Engineer: The target is an HPr domain-containing protein from Lachnospiraceae: MNNIFKIKLNSVNNAALFVKKCGEFEEDIDYIHGRYVIDAKSIMGIMSTDLGESAKVEIHTDNIETITKFKEEISLWMEDK

The starting design is a 91-residue minibinder: NSSSGGGNGPMTPEEEAKVEKFMRKLFKKLIKLHREFLRARGRRAKRRVIRKIKKTIRENLKRLRELYPNYQNQAPLKEEHFDDFIEELEQ

In silico complex, binder last:
Amino acid sequence: MNNIFKIKLNSVNNAALFVKKCGEFEEDIDYIHGRYVIDAKSIMGIMSTDLGESAKVEIHTDNIETITKFKEEISLWMEDK
Amino acid sequence: NSSSGGGNGPMTPEEEAKVEKFMRKLFKKLIKLHREFLRARGRRAKRRVIRKIKKTIRENLKRLRELYPNYQNQAPLKEEHFDDFIEELEQ
Repeated sequence: MNNIFKIKLNSVNNAALFVKKCGEFEEDIDYIHGRYVIDAKSIMGIMSTDLGESAKVEIHTDNIETITKFKEEISLWMEDK
Repeated sequence: NSSSGGGNGPMTPEEEAKVEKFMRKLFKKLIKLHREFLRARGRRAKRRVIRKIKKTIRENLKRLRELYPNYQNQAPLKEEHFDDFIEELEQ
């Protein structure tokens, strides 16, 4: 099961929503922007990056049900680019 | 012109841009304060900076809600978005 997704937040409002969604999961979640790995649950960390650039988000679990739920919750920000 | 919708309606694109700019200014302030926290030496000095950070968050989010009432009807940035950050600083 793929646990890494390409996203683009674009705005502070979207970043706030994304961070809140990530906080609903007990699992560790990384926001990967360029060469930097940032805690996806940290609004300060994410806001230190250019939100107009694509990033990857990785949820650290092997639980397929959790991965599926996470993908659904972040689907608004996902891109196939 | 001041005839745009107030209170409990969706934000106009102009309001959204202003809110975005306000929030980006808030995060610039918080990044500066975080650097001040990192430079501060000793528990008392660090706690003082944490209080400044908490006050900055509270006052700016209150101001944002006052200036843009429709922001409250969207998924607004709230104090709890900063909980993990504050917890990290307080450890």

Where do they meet?

Analyst: On the binder's first helix, E20 hydrogen-bonds to the backbone of target V12, while F27 lies against target V12, I43, M44 and M47. On its third helix, H81 hydrogen-bonds to the backbone of target A16, and F85 rests on target M44. All structures and binding effects here come from computation, not measurement.

Engineer: The first round swaps in L30F and I31V. Binder L30 rests on target M44, which I31 only grazes. Does the pair reduce affinity?

Analyst: Yes, predicted affinity falls sharply. No reliable pose emerges, so contacts cannot explain why. The starting sequence remains the working design.

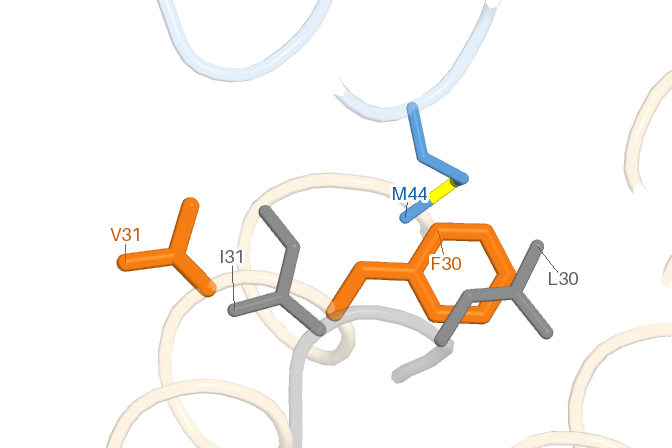
L30F and I31V beside target M44, with old side chains gray, new ones orange and target residues blue. The close-ups each come from a single predicted structure, whose polar contacts are dashed; some don't hold up in repeat predictions, and the text doesn't count them.

Engineer: K78F and E79Q replace third-helix residues with no lasting target contact. Is this variant expected to keep, gain or lose binding?

Analyst: Likely to gain a great deal, and both swaps enter the working design. F78 meets target V12, N13 and A16, while Q79 stays uninvolved. Binder I31 also reaches target M47, binder L77 meets target L17, and binder E80 forms a salt bridge with target K20. Covering nonpolar surface with the new ring plausibly helps, though neither swap is tested alone.

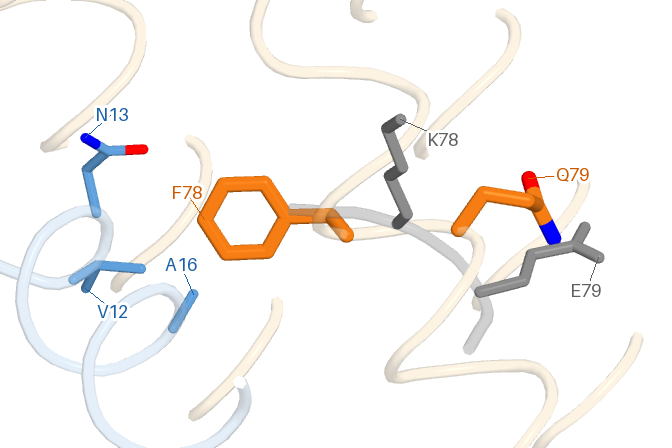
K78F and E79Q with target V12, N13 and A16.

Engineer: Binder F27 spans target V12, I43, M44 and M47. H81, besides its hydrogen bond, now touches target A16, V19, K20 and I43. Would F27A with H81M be a step backward?

Analyst: Yes, predicted binding worsens greatly. A27 retains only target M47, and M81 touches target A16 and I43 without the hydrogen bond. Lost hydrophobic coverage and a lost polar anchor could both contribute.

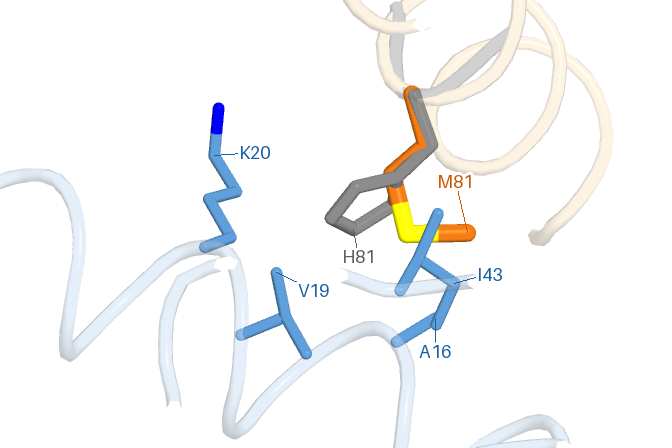
H81M with target A16, V19, K20 and I43.

Engineer: First-helix H34 grazes target M44, and third-helix F82 has no lasting contact. How does binding shift, if at all, with H34F and F82L?

Analyst: It shifts downward in the prediction. Both new side chains merely brush the target. Binder Y71 gains a hydrogen bond to target N13, but F27 leaves target V12 and I31 leaves target M47, so the cost may be indirect.

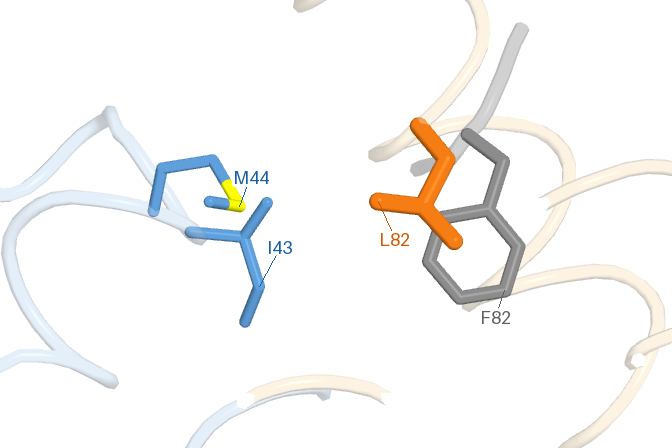
F82L with target I43 and M44.

Engineer: What's the verdict on F27Y and E80W, replacing the ring on the target's hydrophobic patch and the salt bridge to target K20?

Analyst: Neutral. Predicted binding is about unchanged, and neither is kept. Y27 preserves the ring's contacts, W80 lies against target K20, and binder R24 meets target V12. The added packing may offset the lost charge pair.

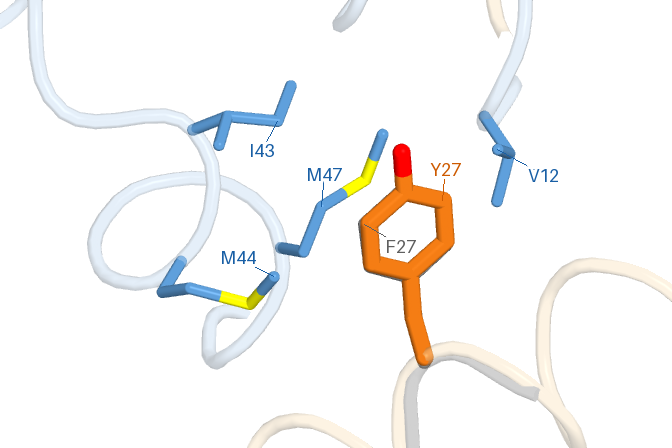
F27Y with target V12, I43, M44 and M47.

Engineer: Binder E20 touches target S11 and V12 and makes its backbone hydrogen bond, while E80 pairs with target K20. Do E20M and E80D reduce affinity?

Analyst: Yes, computed affinity drops steeply. M20 touches target N10, S11, V12 and L51 but lacks the hydrogen bond, the shorter D80 loses the salt bridge, and first-helix contacts rearrange. The new contacts apparently cannot replace those lost.

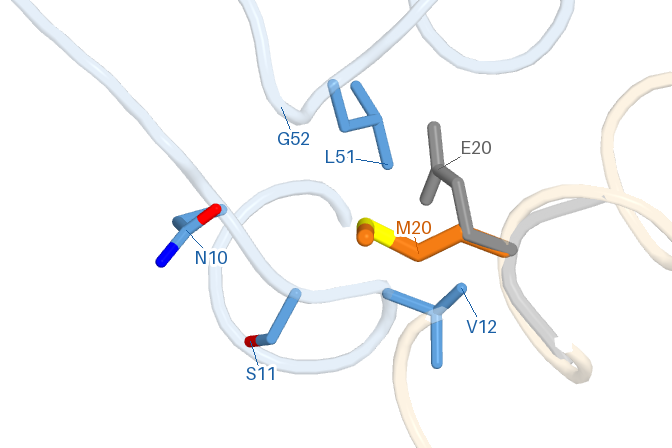
E20M with target N10, S11, V12, L51 and G52, the old binder overlaid on the new pose.

Engineer: Binder F78 covers target V12, N13 and A16, and H81 bonds to target A16. Should F78I with H81W keep, gain or lose binding?

Analyst: Likely to lose heavily. I78 gives up target N13, and W81 sits against target I43 and M44 without the hydrogen bond. Tryptophan may be unable to fit where histidine sits.

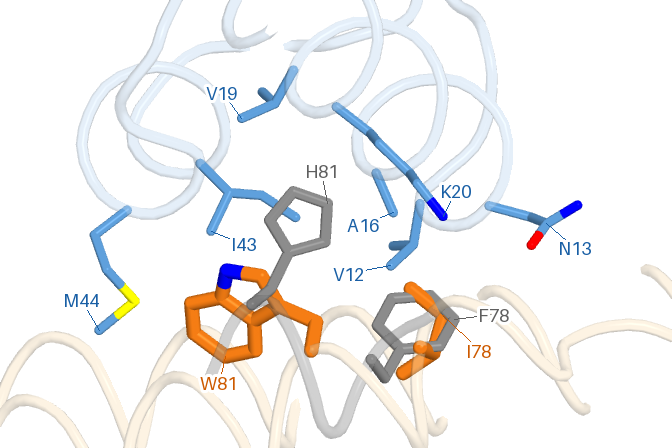
H81W and F78I with target V12, N13, A16, V19, K20, I43 and M44.

Engineer: Would H81R with F82I be a step backward? They replace that bonded histidine and its neighbour, which lacks lasting target contact.

Analyst: Yes, modelled binding worsens. R81 still touches target A16, V19, K20 and I43, and I82 stays uninvolved. The hydrogen bond disappears, suggesting that packing alone is insufficient here.

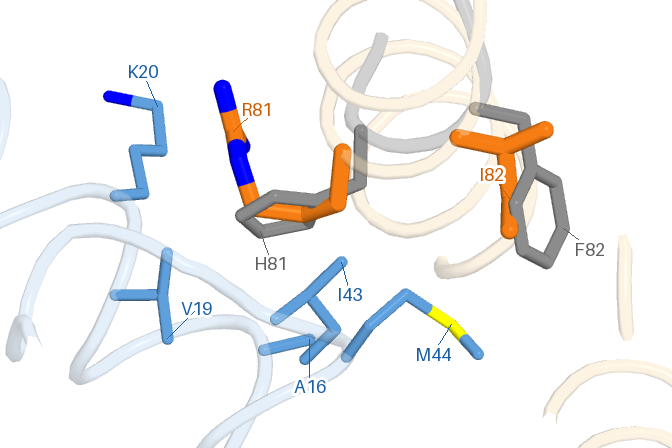
H81R and F82I with target A16, V19, K20, I43 and M44.

Engineer: On the third helix, Q74 touches target N13 and P76 has no stable contact. How does binding shift with Q74M and P76N?

Analyst: Predicted binding shifts upward, and both join the working design. M74 reaches target L17 as well as N13, while N76 stays off the target. Binder Y71 gains a hydrogen bond to target N13, although E80 loses its salt bridge and I31 leaves target M47. Methionine plausibly suits the nonpolar leucine, but removing proline could also steady the helix.

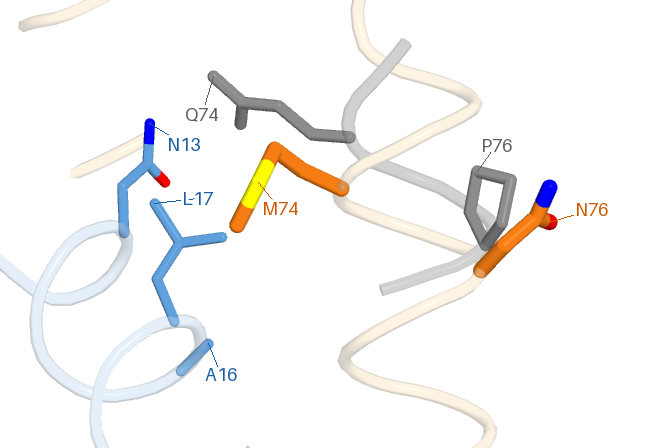
Q74M and P76N with target N13, A16 and L17.

Engineer: First-helix M23 rests on target V12, and L30 on target M44. What's the verdict on M23Q with L30F?

Analyst: Unfavourable, with much weaker predicted binding. Both keep their partners and binder I31 leaves target S48, so contacts explain little. A polar amide beside valine or crowding by the ring may be responsible.

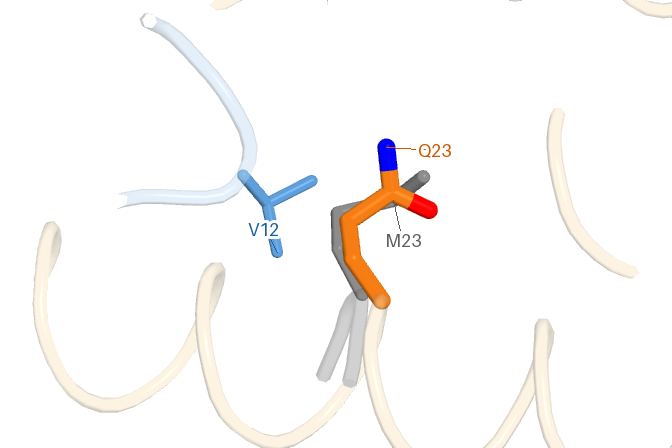
M23Q with target V12.

Engineer: Binder E20 bonds to the backbone of target V12, and Y71, in a binder loop, bonds to target N13. Do E20N and Y71L reduce affinity?

Analyst: Yes, affinity is predicted to decrease. N20 preserves glutamate's contacts and binder E80 regains its salt bridge, but L71 loses target N13. That loss may be the cost, though removing the charge at position 20 could matter too.

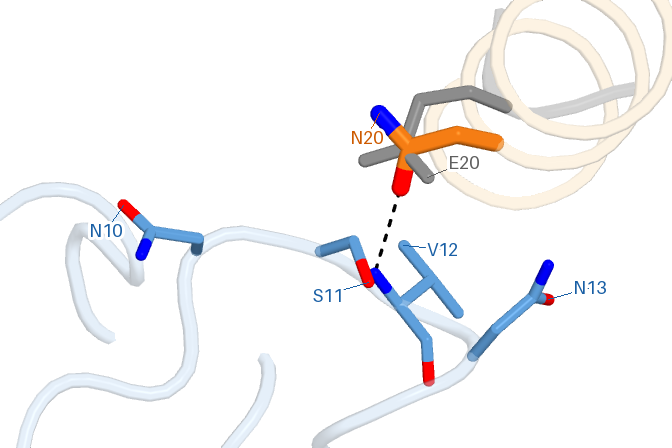
E20N with target N10, S11, V12 and N13.

Engineer: Binder F27 now covers target I43, M44 and M47, and M74 touches target N13 and L17. Is F27M with M74V expected to keep, gain or lose binding?

Analyst: Likely to lose a lot. M27 misses target I43, V74 only skims target N13, and binder Y71 loses its hydrogen bond. Although binder F78 picks up target I43, the smaller side chains probably cover too little surface.

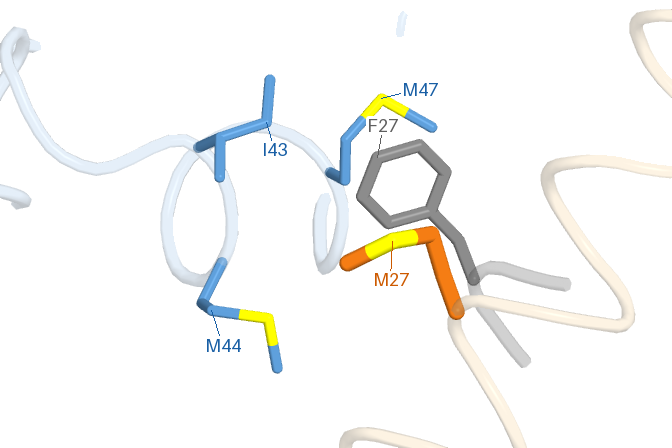
F27M with target I43, M44 and M47.

Engineer: E20I and H81F replace the residues bonded to the target backbone at V12 and A16. Would that be a step backward?

Analyst: Yes, a large one for predicted binding. I20 just brushes target S11 and V12, F81 keeps histidine's packing partners, and binder L77 leaves target L17. Neither new side chain can hydrogen-bond, which probably accounts for much of the drop.

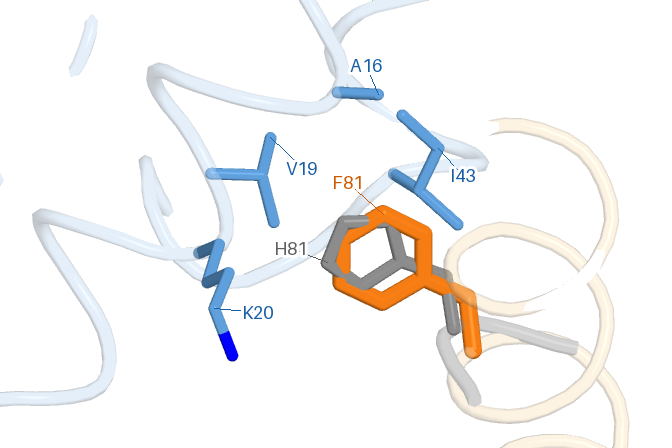
H81F with target A16, V19, K20 and I43.

Engineer: Binder Y71 bonds to target N13, and F85 rests on target M44. How does binding shift with Y71P and F85E?

Analyst: It shifts far downward in the prediction. P71 loses target N13 and binder M74 leaves target L17, though E80's salt bridge returns. E85 still meets target M44, where a charge against nonpolar surface is probably costly.

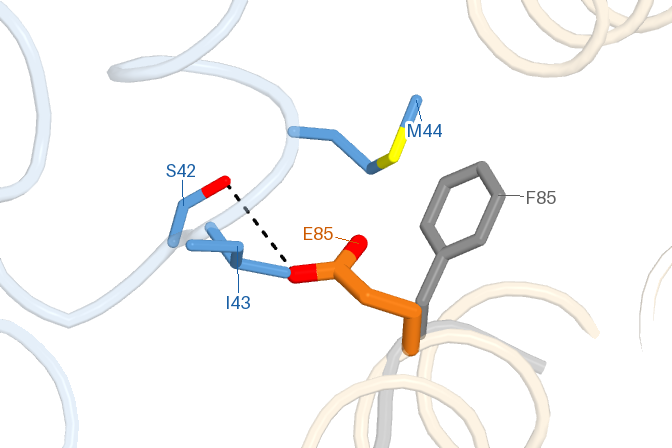
F85E with target S42, I43 and M44.

Engineer: What's the verdict on E20D with I31L? Binder E20 touches target S11 and bonds to V12, while I31 touches target S48.

Analyst: Neutral. Computed binding holds about level, and the working design stays. D20 loses packing but keeps the backbone hydrogen bond, and L31 adds target M44. The bond may matter more than side-chain length, unless leucine is compensating.

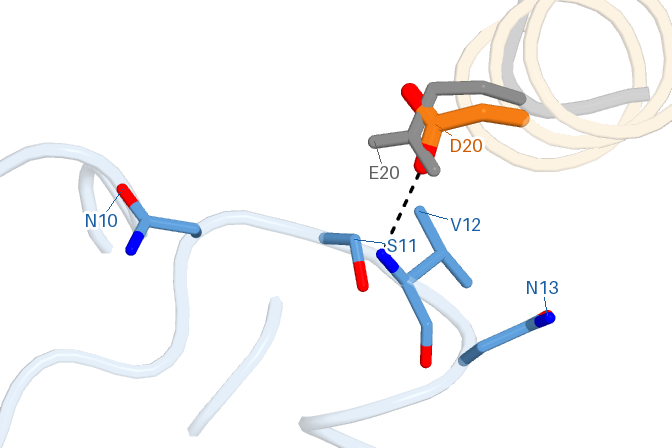
E20D with target N10, S11, V12 and N13.

Engineer: Binder S3 lies in a loop without lasting target contact, while H81 bonds to target A16 and touches V19, K20 and I43 there. Do S3P and H81T reduce affinity?

Analyst: Yes, predicted affinity decreases. P3 stays uninvolved, and T81 retains only target I43. Despite some new contacts elsewhere, binder Y71 leaves target N13 and M74 leaves target L17. Threonine is polar but probably too short for histidine's bond.

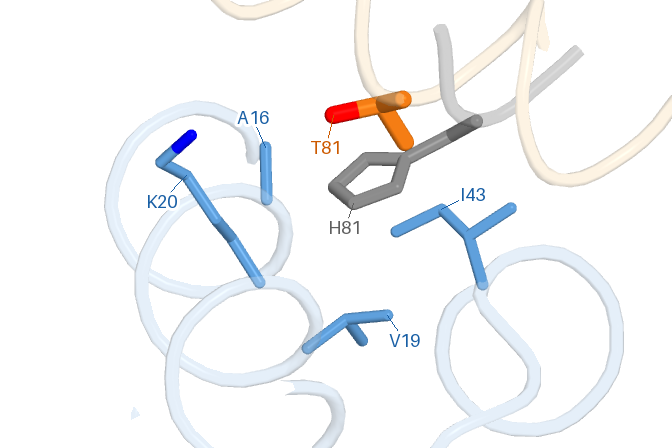
H81T with target A16, V19, K20 and I43.

Engineer: E20W and F85I replace the glutamate bonded to target V12 and the ring on target M44. Should this variant keep, gain or lose binding?

Analyst: Likely to lose, by a wide margin. W20 touches target S11 and V12 without the hydrogen bond. I85 meets target I43 and M44, and binder H34 also settles on that methionine. Added packing again seems a poor substitute for the bond, though losing the ring may contribute.

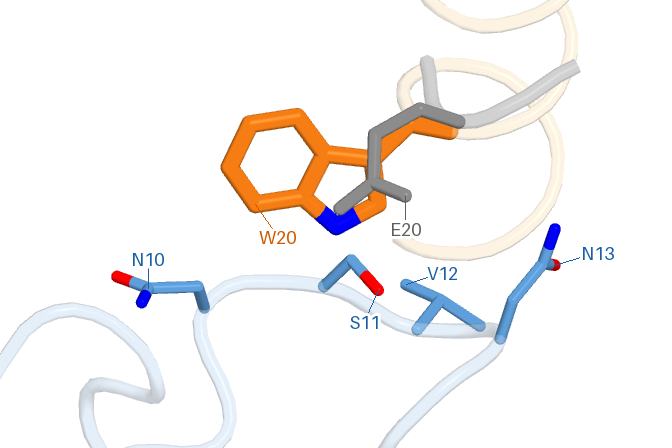
E20W with target N10, S11, V12 and N13.

Engineer: Third-helix N73 and D83 have no stable target contact. Would N73D with D83E be a step backward?

Analyst: No, the prediction is more like standing still, and neither is kept. Both new residues stay off the interface, which probably explains it.

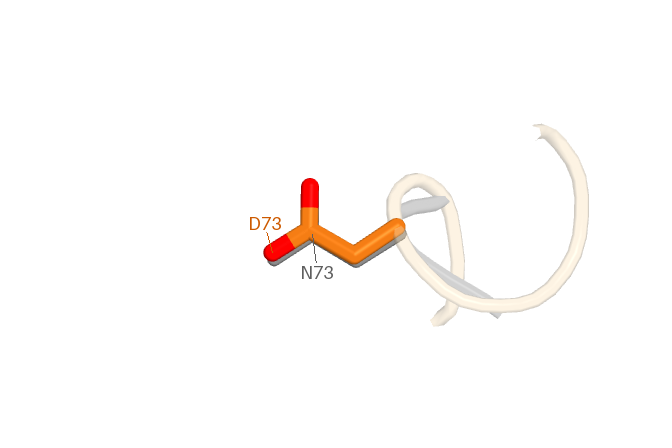
N73D, with no target residue close enough to draw.

Engineer: Which design comes out best overall?

Analyst: The one carrying K78F, E79Q, Q74M and P76N. Its modelled interface is confident, and its predicted binding is far better than at the start: NSSSGGGNGPMTPEEEAKVEKFMRKLFKKLIKLHREFLRARGRRAKRRVIRKIKKTIRENLKRLRELYPNYQNMANLFQEHFDDFIEELEQ

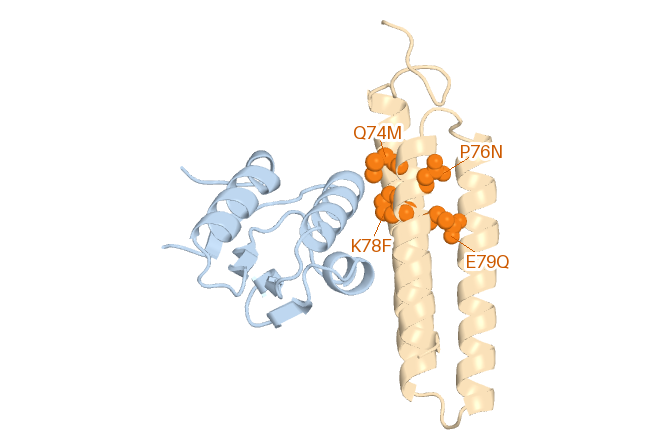
The final complex, with the target pale blue, the binder pale orange and side chains that differ from the start as orange spheres.

Engineer: What does this target want from a binder?

Analyst: The predictions favour hydrophobic coverage anchored by hydrogen bonds to the target backbone, though paired swaps leave each residue's share uncertain. Binder position 20 suits an acceptor for target V12, preferably glutamate or aspartate. Position 81 favours histidine, the only residue tried there that bonds to target A16.

For packing, they favour phenylalanine or tyrosine at binder 27 over target I43, M44 and M47, phenylalanine at 78 over target V12 and A16, and methionine at 74 reaching target L17. Binder M23 covers target V12, binder L30 and F85 cover target M44, and binder Y71 adds a hydrogen bond to target N13.

They argue against trading those hydrogen bonds for nonpolar bulk, shrinking binder F27, putting phenylalanine at 30, or placing polar groups at 23 or 85. More contacts alone do not ensure better predicted binding.